The target is the double-strand break reduction protein of Escherichia coli.

Target sequence: MYKITATIEKEGGTPTNWTRYSKSKLTKSECEKMLSGKKEAGVSREQKVKLINFNCEKLQSSRIALYSN

Starting minibinder sequence: SLLDRLARAFERLQDELEDLRGSHRKSMRFIRRVRRRLRRAGASSRRVRRAFEALREVARRVPRRPLSQDEVNAVISALHERLMALLEVLAQ

Folding the sequences together gives this model.
Amino acid sequence: MYKITATIEKEGGTPTNWTRYSKSKLTKSECEKMLSGKKEAGVSREQKVKLINFNCEKLQSSRIALYSN
Amino acid sequence: SLLDRLARAFERLQDELEDLRGSHRKSMRFIRRVRRRLRRAGASSRRVRRAFEALREVARRVPRRPLSQDEVNAVISALHERLMALLEVLAQ
């Protein structure tokens, strides 16, 4: 299990923190695509989602390491 | 496996929470999915029941109003913590 954190940077808006837990490791670009794609309908095509301070950390648990395989 | 199913259910909940709406209802639906999967797997020990109820309590306390992004982040983190505790019990 991975913990993903970043700050969502939008034109003209206040940056907001974003958190996600994922079974798979995700790259910054993959997360940017996910967030941009979900806002494509009716959202400005000129304002792409950019992530800053991107971090993808593998979470260790003494008992659930098998789960991560 | 049961652990995979629970993790996928939680990923689905996170997707559903991205619009910041209906967070209480979506969280409680997730709890019902977890309960159903535990029941079908025969996972009913006292330790499992306690871990499940702690998870359910987090969802029950989610406000019934639209949430800010910060509030959704907090809900996701609290649910994750309790879900990991449940998965640890199930893995024993």
């Amino acid at each position: 299990m991975y913990k993903i954190t970043a700050t969502i940077e939008k034109e003209g808006g206040t940056p907001t923190n974003w958190t996600r837990y994922s079974k798979s490791k995700l790259t910054k670009s993959e997360c940017e695509k996910m967030l941009s794609g979900k806002k494509e309908a009716g959202v400005s095509r000129e304002q792409k989602v950019k992530l800053i301070n991107f971090n993808c950390e593998k979470l260790q648990s003494s008992r659930i390491a098998l789960y991560s395989n | 496996s049961l652990l995979d199913r629970l993790a996928r259910a939680f990923e689905r909940l996170q997707d559903e929470l991205e619009d910041l709406r209906g967070s209480h209802r979506k969280s409680m639906r997730f709890i019902r999915r977890v309960r159903r999967r535990l029941r079908r797997a025969g996972a009913s020990s006292r330790r499992v029941r306690r871990a499940f109820e702690a998870l359910r309590e987090v969802a029950r306390r989610v406000p019934r109003r639209p949430l800010s992004q910060d509030e959704v982040n907090a809900v996701i983190s609290a649910l994750h913590e309790r879900l990991m505790a449940l998965l640890e019990v199930l893995a024993q």

The site centres on a target strand that includes N17, R20, Y21 and S22, together with loop residues such as K23, L59 and Y67. The starting binder meets this surface with helices 1 and 4. All structures and outcomes described here are computed, and none has been measured. Each variant is compared with the parent sequence, meaning the best design up to that point.

## Variant 1: N73Q, M84F, L87V

Together, N73Q, M84F and L87V seem neutral for predicted binding. On binder helix 4, Q73 trades a hydrogen bond to the backbone of target N17 for one to T19 and rests against target W18 and T19. Binder F84 and V87 both reach target L66. The pose shifts and binder D15 loses its salt bridge to target K38, so gains and losses may cancel. The parent sequence is kept.

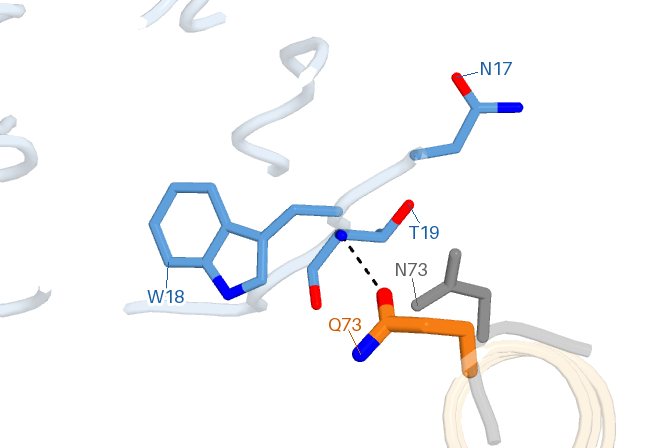
N73Q beside target N17, W18 and T19, with the old side chain in gray, the new one in orange and target residues in blue. Only one of the repeated predictions is pictured each time, with dashes for its possible hydrogen bonds; the discussion ignores those that don't recur across predictions.

## Variant 2: E11H, H80F, E88I

Against the parent sequence, the variant with E11H, H80F and E88I is predicted to be equivalent. Binder H11 and F80 each add contacts with target M1 and Y67, while I88 gives up a hydrogen bond to target S61 and lies against R63. In the shifted pose, salt bridges to target K23 and K38 disappear, possibly offsetting the extra packing. These mutations are dropped.

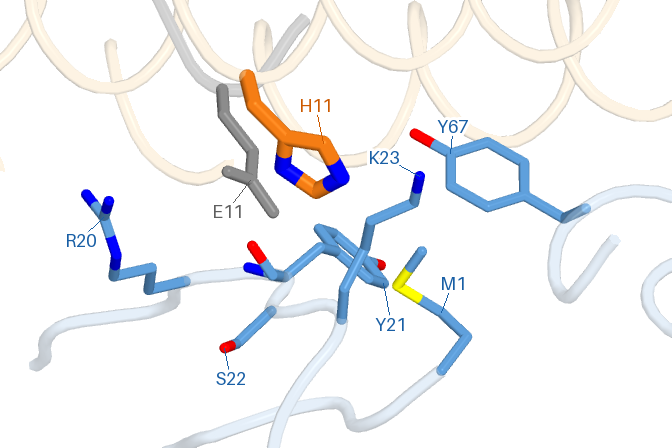
E11H with target M1, Y21, S22, K23 and Y67.

## Variant 3: A7W, E18Q, V72I

After A7W, E18Q and V72I, predicted affinity is much higher. On binder helix 1, A7 only grazes target M1, whereas W7 spreads across M1, Y21, S22 and K23. Its large indole plausibly fills space that a methyl group leaves open. Binder Q18 exchanges salt bridges to target R20 and K38 for contact with L35, and position 72 makes no stable target contact before or after. This comparison alone cannot divide the credit. All three mutations enter the parent sequence.

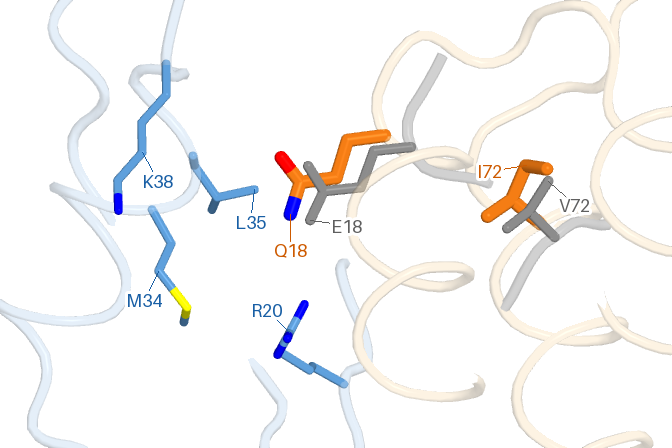
E18Q and V72I, shown with target R20, M34, L35 and K38.

## Variant 4: Q18L

In this binder, Q18L does not appreciably alter predicted binding. The leucine keeps the contact with target L35 and adds one with K38, and binder D15 regains its salt bridge to that lysine. However, binder R21 comes close to the similarly charged target K39, which may counter these gains. Q18 stays.

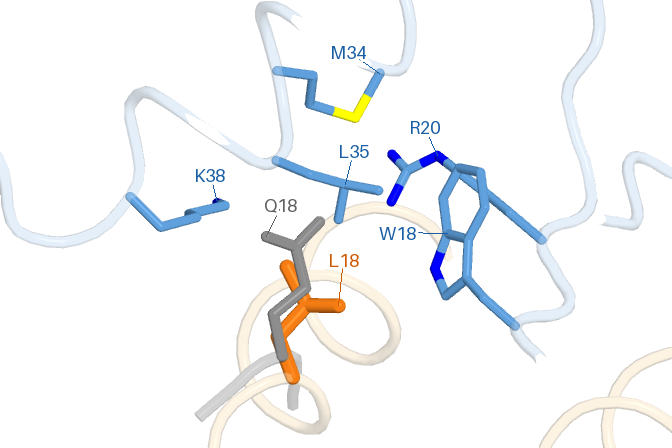
Q18L near target W18, R20, L35 and K38.

## Variant 5: H80Y

In terms of predicted binding, H80Y makes the binder slightly superior to the parent sequence. On helix 4, H80 touches only target Y21, while Y80 also reaches M1 and L59. The larger ring probably covers this mostly nonpolar patch more fully. H80Y is carried forward.

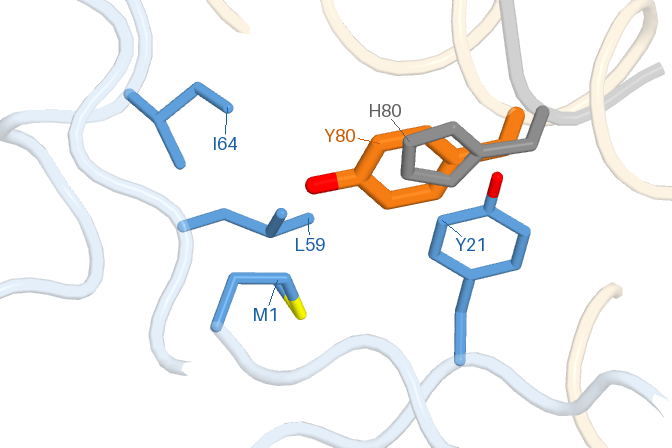
H80Y with target M1, Y21, L59 and I64.

## Variant 6: Q69T

As far as modelled binding goes, Q69T is neutral. Both side chains sit against target T16, suggesting that this helix 4 contact does not need the length of glutamine. Hydrogen bonds gained elsewhere, to target S61 and Y67, bring no net benefit. Q69 is retained.

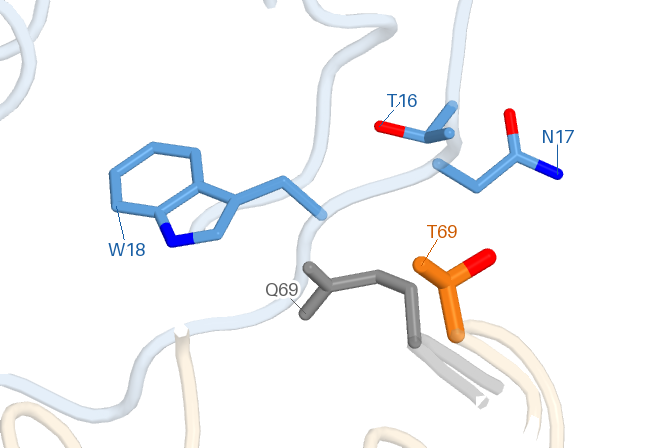
Q69T beside target T16, N17 and W18.

## Variant 7: W7A

The reversion W7A seems to hurt predicted binding. Alanine touches target K23 but loses M1, Y21 and S22, and binder F10 settling against Y21 evidently does not compensate. Because this mutation stands alone, it supports W7 as a contributor to the gain in variant 3. The parent sequence keeps W7.

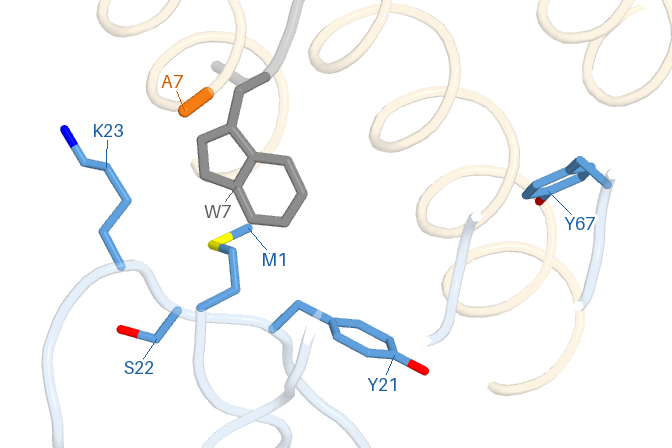
W7A with target M1, Y21, S22, K23 and Y67.

## Variant 8: W7D

Relative to the parent sequence, W7D gives weaker predicted binding. Aspartate forms a salt bridge with target K23 but, like alanine, misses M1, Y21 and S22. One charge pair from a short side chain appears insufficient to replace the broad indole contact. The mutation is discarded.

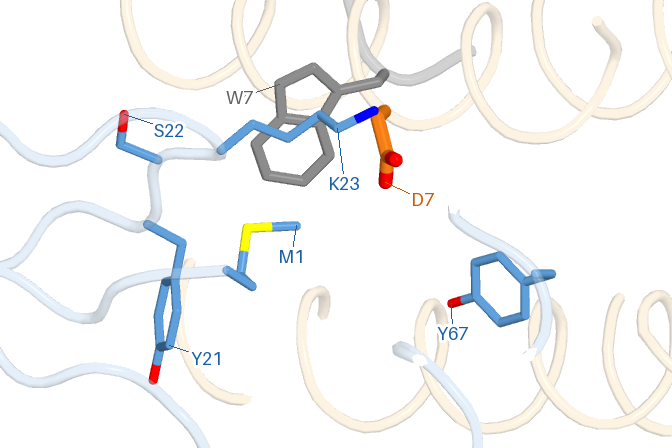
W7D near target M1, Y21, S22 and K23.

## Variant 9: W7E

After W7E, computed affinity is about the same. Glutamate, one methylene longer than aspartate, lies against target M1 and K23 and forms salt bridges with both K23 and R63. Binder position 7 therefore need not be aromatic: reaching M1 and pairing with two positive groups may substitute for tryptophan's packing. With no advantage from the change, W7 remains.

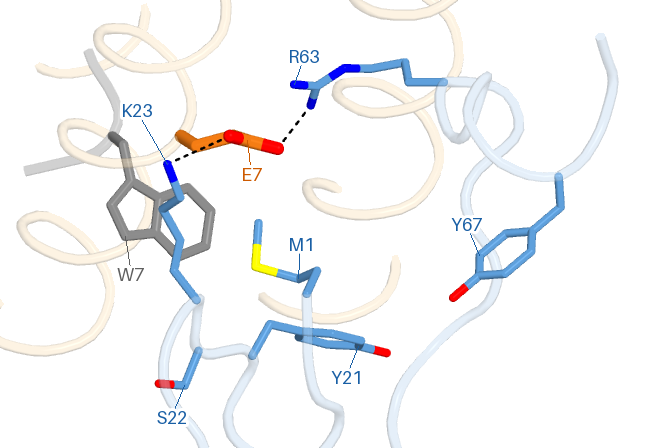
W7E with target M1, Y21, K23 and R63.

## Variant 10: R64E, D70N, S77D

In this binder, combining R64E, D70N and S77D reduces predicted binding. Loop position 64 has no lasting target contact with either side chain. Binder N70 gains a hydrogen bond to target N17, and D77 keeps the interactions with target Y21 while adding a salt bridge to K3. Meanwhile, binder Q69 leaves target T16, and binder N73 loses its contacts with N17 and W18, although both find new hydrogen bonds. This rearrangement along the strand may be the cost, but no single mutation can be blamed. None is kept.

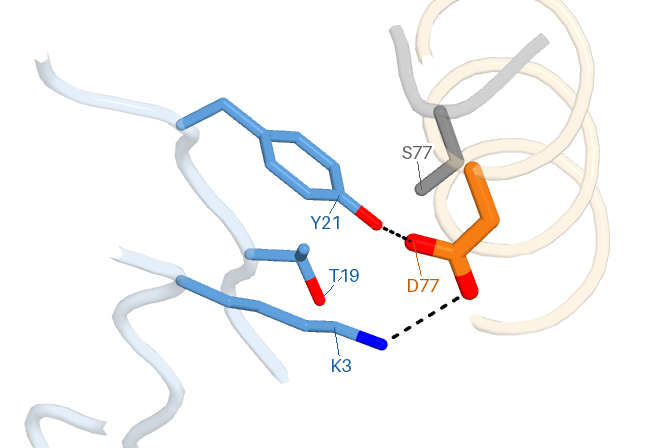
S77D beside target K3, T19 and Y21.

## Variant 11: Y80F

For binding the target, Y80F is expected to make the binder slightly superior to the parent sequence. Phenylalanine touches the same target residues, M1, Y21 and L59, so the contacts do not explain the difference. One possibility is that tyrosine's hydroxyl is costly to bury there. F80 joins the parent sequence.

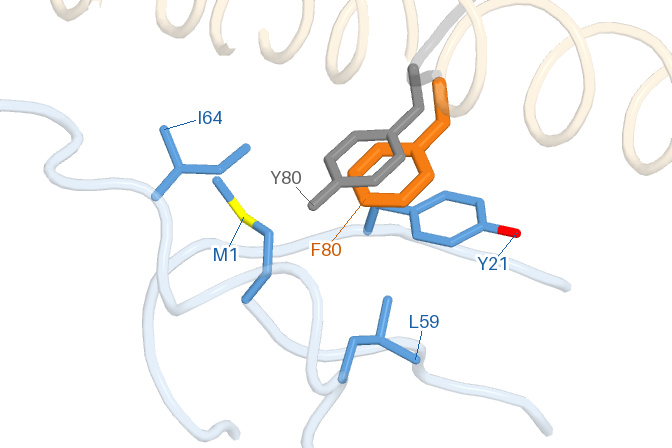
Y80F with target M1, Y21, L59 and I64.

## Variant 12: Q14D

As far as predicted binding goes, Q14D is strongly detrimental. On binder helix 1, Q14 lies against target R20 and Y21 and hydrogen bonds to the Y21 backbone. The variant cannot be placed reliably on the target, so its contacts are unknown. Aspartate is shorter, is charged and lacks the amide donor, any of which could disrupt this interaction. Q14 is retained.

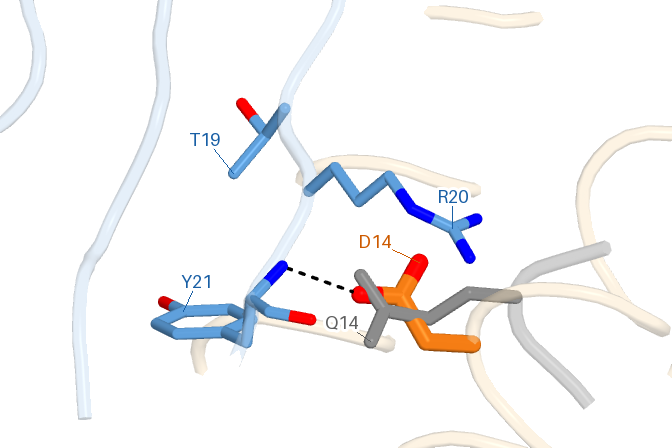
Q14D, shown with target T19, R20 and Y21.

## Variant 13: L3I, R8D, F80Y

Taken together, L3I, R8D and F80Y probably hurt predicted binding. Binder I3 loses a marginal contact with target Y67. Binder D8 forms a salt bridge with target K23 as binder D4 loses its own, so the lysine merely changes partners. Y80 keeps target Y21 and L59 but not M1. The result fits the earlier slight preference for F80, though the other mutations may contribute. The parent sequence is unchanged.

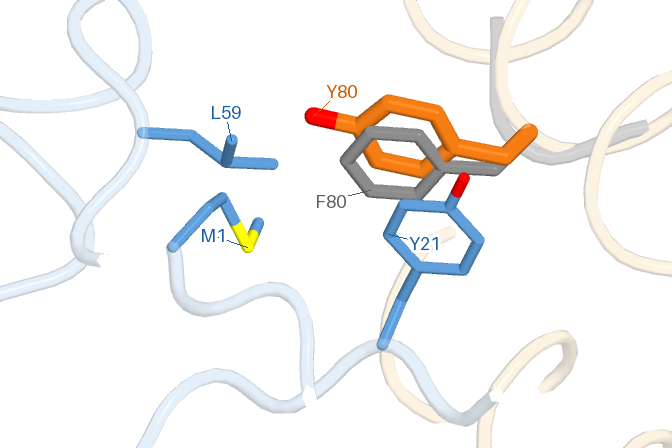
F80Y beside target M1, Y21 and L59.

## Variant 14: L3I, Q18L, S77D

Compared with the parent sequence, L3I, Q18L and S77D together give equivalent modelled binding. Binder I3 now rests on target Y67, while L18 touches target W18 and hydrogen bonds to K38 through its own backbone. D77 preserves serine's interactions with target Y21. L3I and S77D thus appear tolerable here, which cautions against blaming either alone for the earlier losses. The set is not adopted.

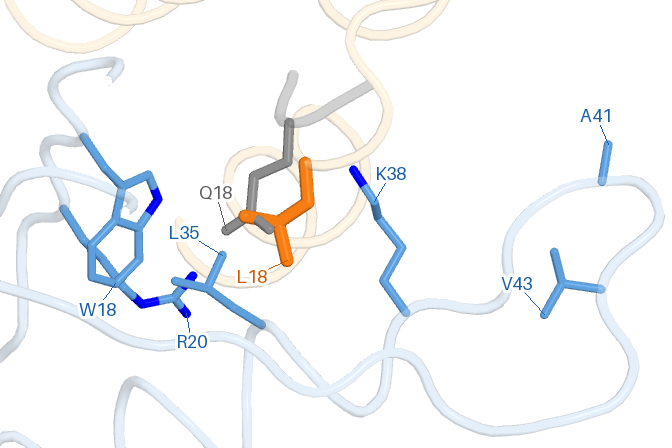
Q18L with target W18, R20, L35 and K38.

## Variant 15: E11A, Q18Y, A91I

After E11A, Q18Y and A91I, predicted affinity is probably lower. Binder position 11 only brushes target R20 before and after, Y18 settles against target L35 and K38, and I91 reaches target R63. Binder F80, however, loses target M1, which may outweigh these additions. The parent sequence stands.

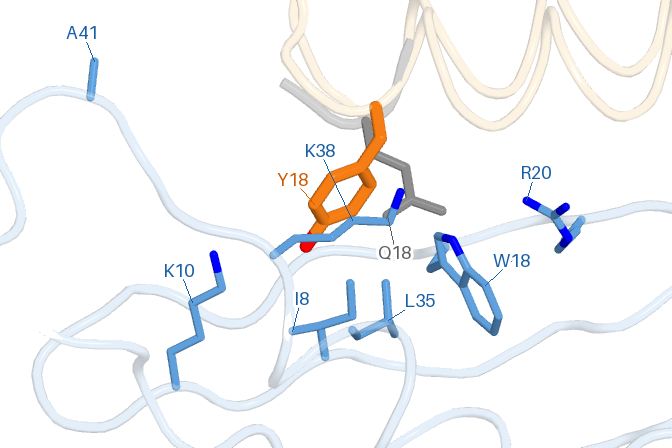
Q18Y near target W18, R20, L35 and K38.

## Final design and predicted preferences

The best design is variant 11, which carries A7W, E18Q, V72I and H80F relative to the start. Its predicted binding is far better than that of the starting design, and the interface is modelled with moderate confidence.

Final sequence: SLLDRLWRAFERLQDELQDLRGSHRKSMRFIRRVRRRLRRAGASSRRVRRAFEALREVARRVPRRPLSQDEINAVISALFERLMALLEVLAQ

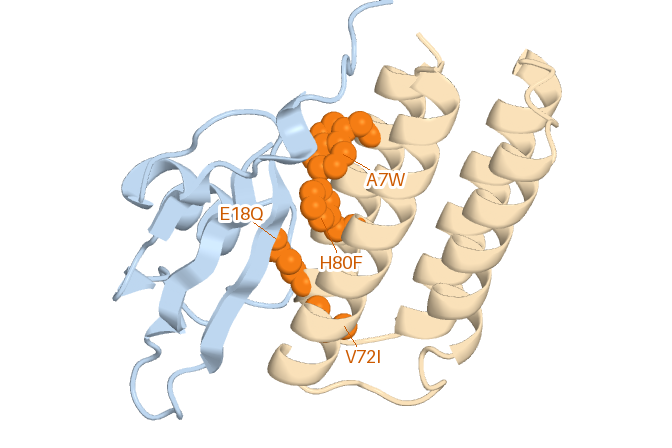
The whole final complex, with the target in pale blue, the binder in pale orange and side chains that differ from the start as orange spheres.

The predictions favor a binder that surrounds target Y21 and covers the neighbouring M1. On helix 1, position 7 does best with a long reach: tryptophan packs broadly and glutamate is comparable, whereas alanine and aspartate fall short. On helix 4, position 80 faces target M1, Y21 and L59, with single mutations slightly favoring tyrosine over histidine and phenylalanine over tyrosine. Binder I76, S77 and M84 complete this patch.

Polar contacts line the target strand. The amides of binder Q14 and N73 hydrogen bond to its backbone, while binder D4 and D15 pair with target K23 and R20, respectively. Of these four, only Q14 is tested alone, and aspartate there causes the largest predicted loss. Binder positions 18 and 69 tolerate leucine and threonine, respectively, and variants with added hydrophobic contacts near the binder's C terminus show no gain. Overall, the predictions favor keeping W7, Q14 and F80, and avoiding short side chains at position 7, aspartate at position 14, and new contacts that come at the expense of those along the strand.